# Nanobody mutants against spore protease YyaC

The target was spore protease YyaC from Syntrophomonadaceae.

Target sequence: MIIVEKHYRQAEAKDALIEALHSNLNLLEREPLFLCIGTDRNILDCFGPLAGTMIREQSPELLVFGSLEHPLHGKNLRQKLKMIKNDHSSGIEIAIDASVGREEELGIIKFRHGPLFPGKALGKRLPAVGEFSIIAMVGIKPEVRNWNSLGQGSITAVYHMARLLADAIVEWNEYRVSSSS

Starting nanobody sequence, numbered sequentially like the target: EVQLVESGGGLVQPGGSLRLSCAASGFSLKDVLFIGWVRRAPGKGEELVAKIVPYRGRTSYADSVKGRFTISADISKNTAYLQMNSLRVEDTAVYYCARIRFGPDFYGYRYDYWGQGTLVTVSS

Backbone model:
């Protein structure tokens, strides 16, 4: 179920993301665990690790798994999730990943109830990730026979979406910790 | 009981200035995501003219007031302010202080608490 979706260039996008996080996460009184899925290997797959790196740089006290230097990807996901669940059994899991879709969805960040299903496009059987999920629409699926490739991602768009999301999470966390004192 | 009490309205000539105050009680501004000023003029609906994130001081403005109005918040006094400069006849309205939320679908704003309003009249 989609809680909020906003294009990263909308003036209210950051404030809407902050309120959605606040409204859905703060009353649960559980520690947030951000699970940033992807690799540093290409533009379409680096959104999660880039966002994770930006969050960790600004708020080292937040529990963030997946960064450019230490990505959370298909080969290590199952093992890492087991470790995370053992170490943080009461935490709220928020999965963060990139996706592709229709042209009109490009640049939209979606916050949702429910997990992601990584590896689906690769036919792999990977575990579902997260109680909540955040998806950035970084590319376009081919839908027209005259187009035979996945649309190229824009590093500028990926950077701005990751910055917007990271800044929203960091600012939300400042409210979260200030309100509990 | 949550209350927002506006003050500072009045009659002013075009080009003049006013400063509105909004004293909050029953909650602390440090715990509020958004507070702001909404105006209603005869024959027009509600317009959110200014919004602030009190903890960070981050602000936004309607295009109609950008460069002329400044919103601020003083958490220690639990009070928000609207400095209105270069006032125009079309700024004539009742100004309400409001706690601001997004609507359920995050399109448009919802105001969960309002004050009584303070009248601003701009006329020569």
């Amino acid at each position: 179920m989609i809680i909020v979706e906003k294009h990263y260039r909308q003036a209210e996008a950051k404030d809407a993301l902050i309120e959605a996080l606040h409204s859905n996460l703060n009353l649960l009184e559980r520690e947030p665990l951000f699970l940033c899925i992807g690799t540093d290997r290409n533009i379409l797959d680096c959104f999660g690790p880039l966002a994770g790196t930006m969050i960790r740089e600004q708020s080292p006290e937040l529990l963030v798994f997946g960064s450019l230097e230490h990505p959370l990807h298909g080969k290590n996901l199952r093992q890492k999730l087991k470790m995370i669940k053992n170490d943080h059994s009461s935490g709220i899991e928020i999965a963060i990943d990139a996706s592709v879709g229709r042209e009109e969805e490009l640049g939209i960040i979606k916050f949702r109830h429910g997990p992601l299903f990584p590896g689906k496009a690769l036919g792999k059987r990977l575990p579902a990730v997260g109680e909540f999920s955040i998806i950035a629409m970084v590319g376009i699926k081919p839908e027209v026979r005259n187009w035979n490739s996945l649309g190229q991602g824009s590093i500028t768009a990926v950077y701005h979406m990751a910055r917007l999301l990271a800044d929203a999470i960091v600012e939300w966390n400042e409210y979260r910790v200030s309100s509990s004192s | 009981e949550v209350q927002l009490v506006e003050s500072g309205g009045g009659l002013v000539q075009p080009g003049g200035s006013l400063r509105l105050s909004c004293a909050a009680s029953g909650f602390s501004l440090k715990d509020v995501l958004f507070i702001g000023w909404v105006r209603r003029a005869p024959g027009k609906g509600e317009e959110l003219v200014a919004k602030i994130v009190p903890y960070r001081g981050r602000t936004s403005y309607a295009d109609s007031v950008k460069g002329r109005f400044t919103i601020s918040a003083d958490i220690s006094k639990n009070t928000a302010y609207l400095q209105m400069n270069s006032l125009r006849v079309e700024d004539t309205a009742v100004y309400y202080c409001a706690r601001i939320r997004f609507g359920p679908d995050f399109y448009g704003y919802r105001y969960d608490y309002w004050g009584q309003g303070t009248l601003v009249t701009v006329s020569s």

All structures and binding effects described here were predicted by computation rather than measured in a laboratory.

## F to N at position 34

In the binder's CDR1, F34 rested against target D15. With N in its place, the predicted binding outlook was strongly negative. The mutant had no reliable pose, perhaps because a small amide could not cover the surface that the ring had. The starting design remained the parent sequence.

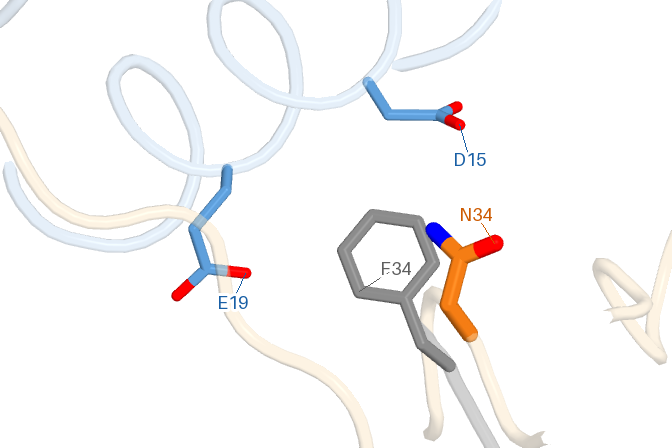
F to N at position 34, with the old side chain gray, the new one orange, and target D15 and E19 blue. Only one of the repeated predictions is pictured each time, with dashes for its possible hydrogen bonds; the description keeps to bonds found in a majority of the models.

## Y to N at position 55

Y55 in CDR2 lay against target E174 and S178. The mutation to N was predicted to leave the binder holding the target far less tightly. No convincing complex formed, suggesting that this helical surface needed a broad ring against it. The mutation was dropped.

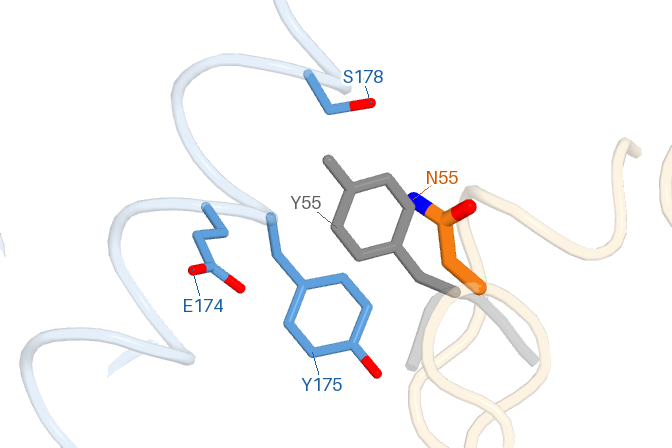
Y to N at position 55, overlaid on the parent pose beside target E174, Y175 and S178.

## L to I at position 33

L33 in CDR1 nestled against target E19, H22 and Y175. The computed call on I was much worse, and the parent sequence stood. The mutant could not be placed reliably. Isoleucine matches leucine in size but branches nearer the backbone, so shape probably mattered here.

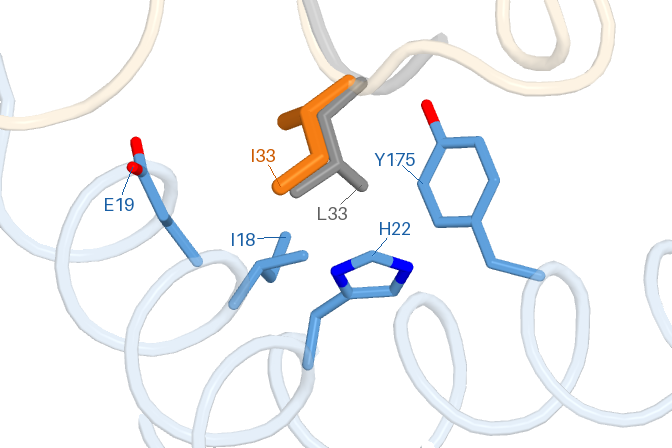
L to I at position 33, overlaid on the parent pose beside target I18, E19, H22 and Y175.

## F to W at position 102 and F to H at position 106

In CDR3, F102 touched target E12, D15, A16 and E19, while F106 covered target I3, V4, A16, E19 and A20. They also made backbone hydrogen bonds to E19 and K6, respectively. The pair's modelled outlook was very poor, and neither mutation was kept. No dependable pose emerged. Tryptophan's bulk, histidine's polarity or both may have been responsible.

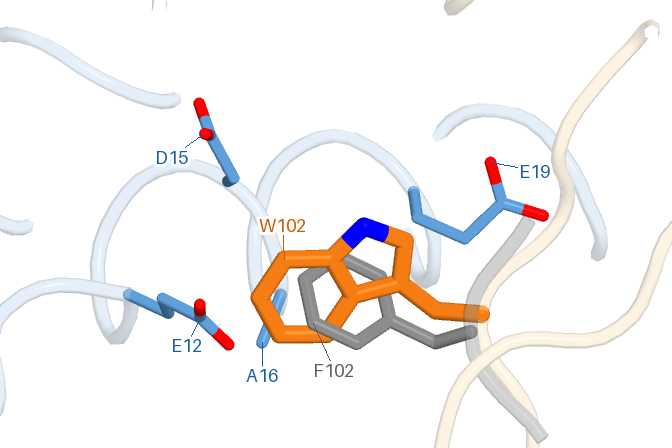
F to W at position 102, with target E12, D15, A16 and E19.

## L to V at position 33 and R to E at position 101

Binder L33 contacted target E19, H22 and Y175, while R101 in CDR3 formed a salt bridge with E19 and a hydrogen bond to S23. Together, the mutations were expected to weaken binding greatly, and were discarded. The pose was unresolved. Valine may have fallen short, or glutamate may have repelled target E19.

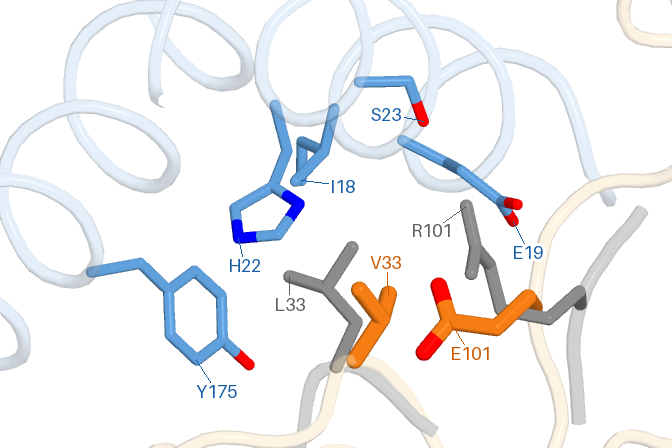
L to V at position 33 and R to E at position 101, overlaid on the parent pose near target E19, H22, S23 and Y175.

## Y to N at position 55 and F to V at position 106

Binder Y55 met target E174 and S178, and binder F106 lay across the patch around target I3, V4 and A20. The predicted call was far worse, leaving the parent sequence unchanged. No trustworthy complex resulted. N55 had already done this alone, so valine's share was unknown.

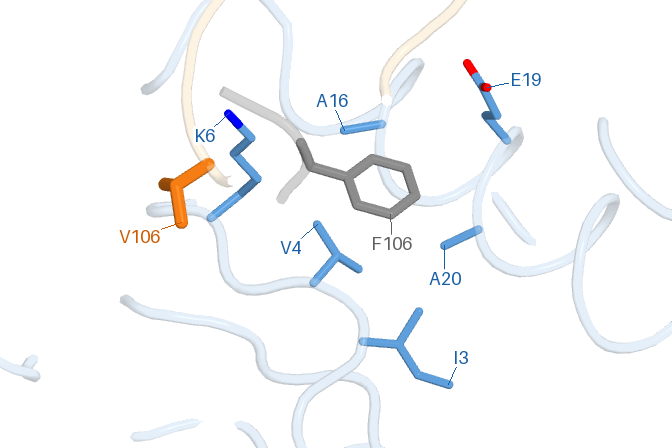
F to V at position 106, overlaid on the parent pose near target I3, V4, K6 and A20.

## R to P at position 58

R58 in CDR2 formed salt bridges with target D15 and E171 and leaned on K14 despite their like charges. Proline's computed binding outlook was sharply negative, and it was rejected. The binder found no settled position, plausibly because proline removed both bridges and constrained the backbone.

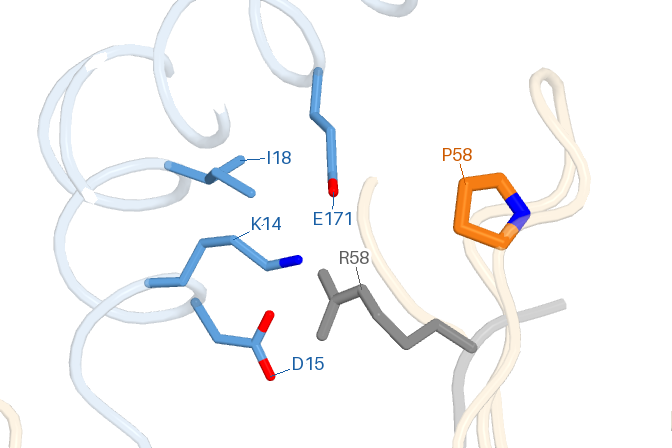
R to P at position 58, with target K14, D15, I18 and E171.

## Y to R at position 55 and R to E at position 101

Binder Y55 touched target E174 and S178, and binder R101 engaged target E19 and S23. This mutant was predicted to bind much more loosely and was set aside. Its placement was uncertain. Any attraction between the new arginine and target E174 apparently could not offset the lost ring, the charge reversal at 101, or both.

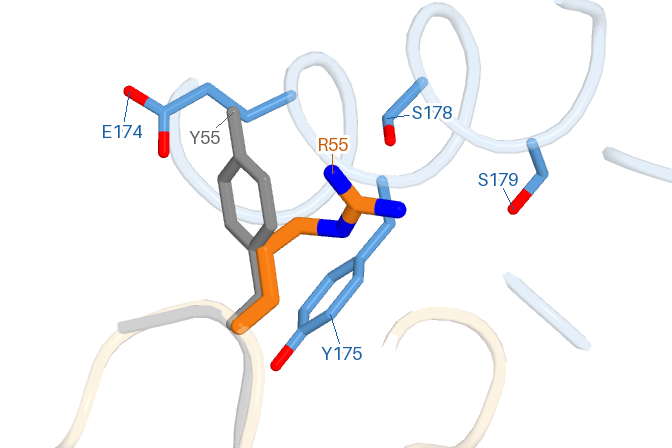
Y to R at position 55, overlaid on the parent pose near target E174, Y175, S178 and S179.

## R to K at position 56

R56 in CDR2 made a salt bridge with target E174. The computed call on K was better. Lysine preserved the bridge and also settled against target E171, so its slimmer tip may have fitted these acidic residues more easily. This mutant became the parent sequence.

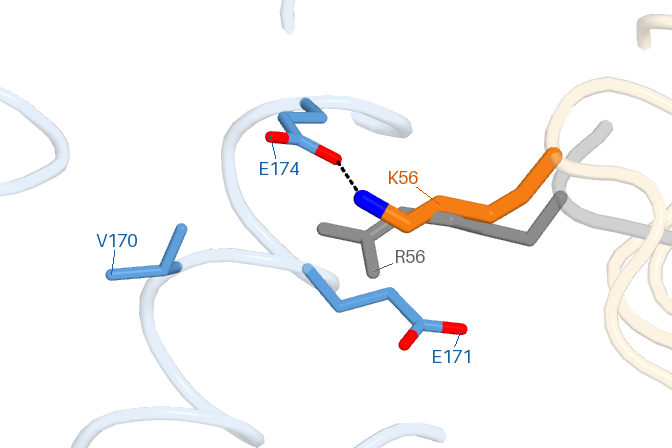
R to K at position 56, with target V170, E171 and E174.

## L to V at position 33 and F to Y at position 102

Binder L33 sat against target E19, H22 and Y175, and binder F102 against target E12, D15, A16 and E19. The predicted outlook was strongly negative, and neither mutation was retained. There was no credible pose. Valine shares isoleucine's early branching, and tyrosine's hydroxyl may have been hard to accommodate, but their effects could not be separated.

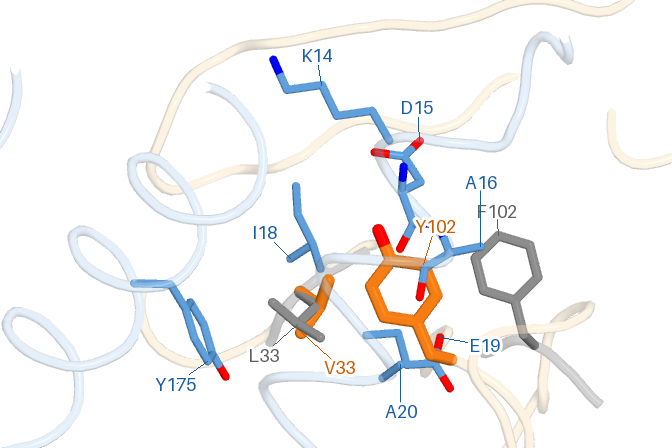
L to V at position 33 and F to Y at position 102, overlaid on the parent pose near target D15, A16, E19 and Y175.

## K to R at position 51 and R to E at position 101

K51 in CDR2 formed a salt bridge with target D15, while binder R101 now only grazed target E19 and S23. Modelled binding was far weaker with these mutations, so the parent sequence stayed. No clear pose emerged. Every mutant carrying E101 had fared badly, consistent with repulsion from an acidic surface, although it was never tested alone.

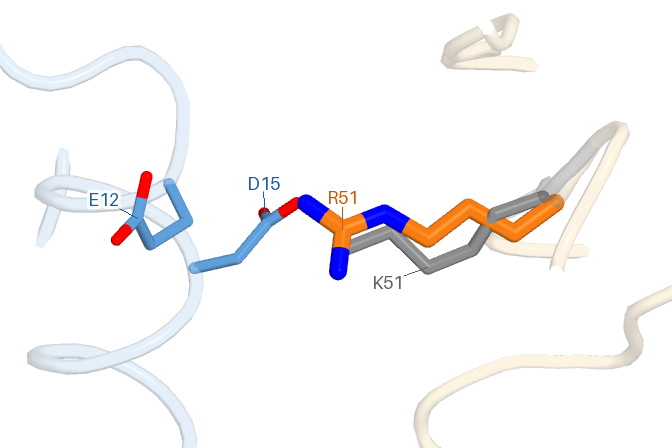
K to R at position 51, overlaid on the parent pose beside target E12 and D15.

## F to E at position 102

Binder F102 lay over target E12, D15, A16 and E19. The predicted call on E was much worse, and it was not adopted. The complex could not be modelled with confidence, probably because a negative charge had replaced a ring amid acidic neighbours.

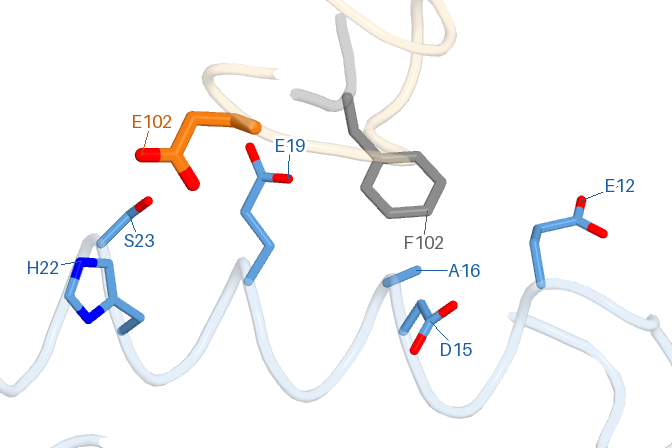
F to E at position 102, overlaid on the parent pose near target E12, D15, A16 and E19.

## V to F at position 53 and Y to F at position 55

In CDR2, V53 only brushed target E171, and Y55 rested on target E174. The computed binding outlook was positive, and both mutations entered the parent sequence.

Both new rings reached target Y175, with F55 also touching E174 and S178. Added aromatic packing probably helped, though neither mutation could be credited alone. Elsewhere, binder V32 gained a backbone hydrogen bond to target Y175, F34 a contact with target E19, and K51 a salt bridge with target E12. Binder F106 lost its packing against target V4, A16 and E19.

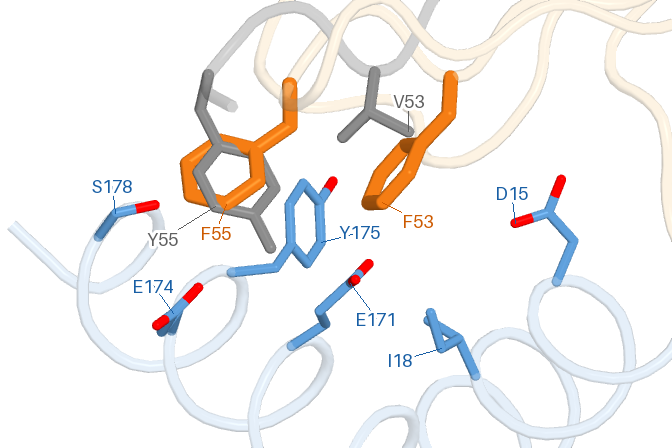
V to F at position 53 and Y to F at position 55, with target E171, E174, Y175 and S178.

## D to M at position 31

D31 in CDR1 made a backbone hydrogen bond to target Y175. Methionine was predicted to leave the binder holding more tightly, and was carried forward. That bond persisted, while binder F106 shifted from target K6, Q10 and I108 back onto I3, V4 and A16. Removing a negative charge near an acidic surface may have helped, but the local contacts did not explain the gain.

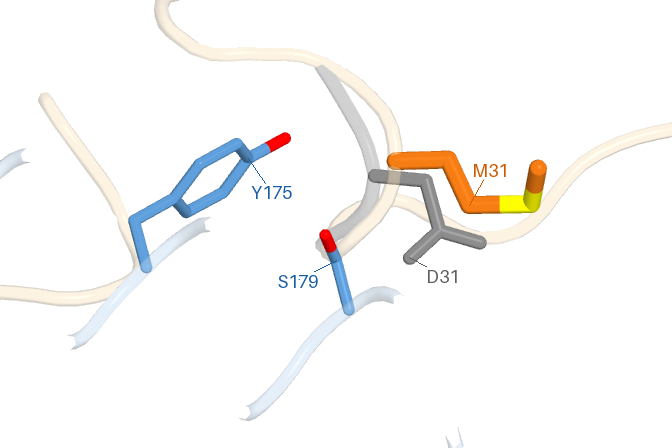
D to M at position 31, with target Y175 and S179.

## I to V at position 100 and Y to S at position 107

In CDR3, I100 scarcely reached target E19, and Y107 skimmed target K6. The computed call on the pair was better, and both were kept. V100 remained marginal and S107 had no consistent partner on the target, so the contacts left this result unexplained.

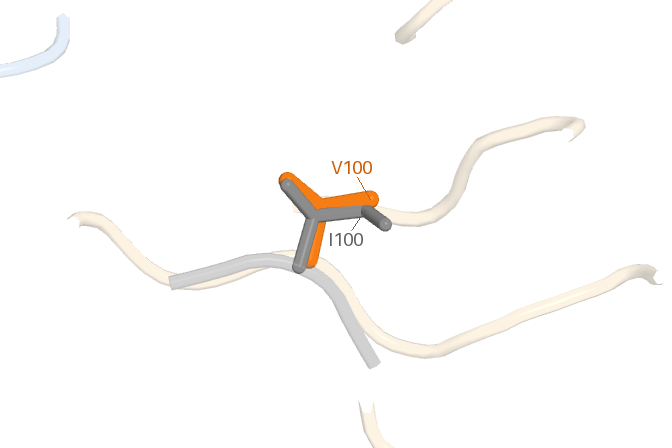
I to V at position 100, with no target residue close enough to draw.

## The resulting design and the target's preferences

The best design combined M31, F53, F55, K56, V100 and S107. It ranked far above the start and had a confidently predicted interface.

Final sequence: EVQLVESGGGLVQPGGSLRLSCAASGFSLKMVLFIGWVRRAPGKGEELVAKIFPFKGRTSYADSVKGRFTISADISKNTAYLQMNSLRVEDTAVYYCARVRFGPDFSGYRYDYWGQGTLVTVSS

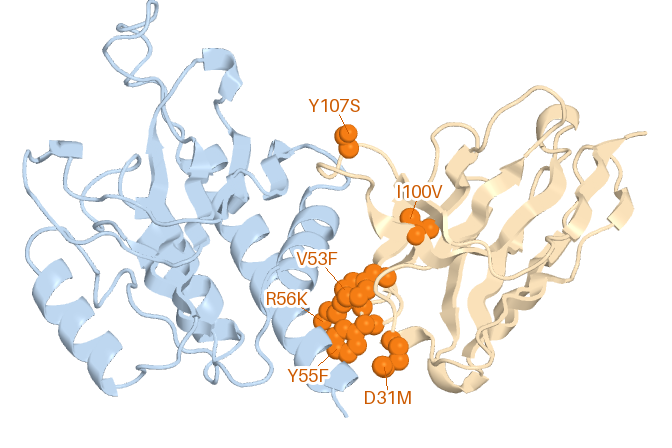
The final complex, with the target pale blue, the binder pale orange and side chains differing from the start as orange spheres.

The predictions favored hydrophobic side chains laid against the target's acidic helices. On the binder, that meant leucine at 33 and phenylalanine at 34 and 102 along the stretch from target D15 to H22, with phenylalanine at 106 extending to the nearby strand. Around target Y175, they favored phenylalanines at 53 and 55 together, supported by backbone hydrogen bonds from binder positions 30 to 32.

The favored binder also supplied positive charges: K51 for target E12 and D15, K56 for E174, and R58 for D15 and E171. The predictions argued against asparagine at 34 or 55, isoleucine at 33, proline at 58 and glutamate at 102. Valine at 33, arginine at 51 or 55, glutamate at 101, larger rings at 102, and histidine or valine at 106 were also disfavored, though only tested in combinations.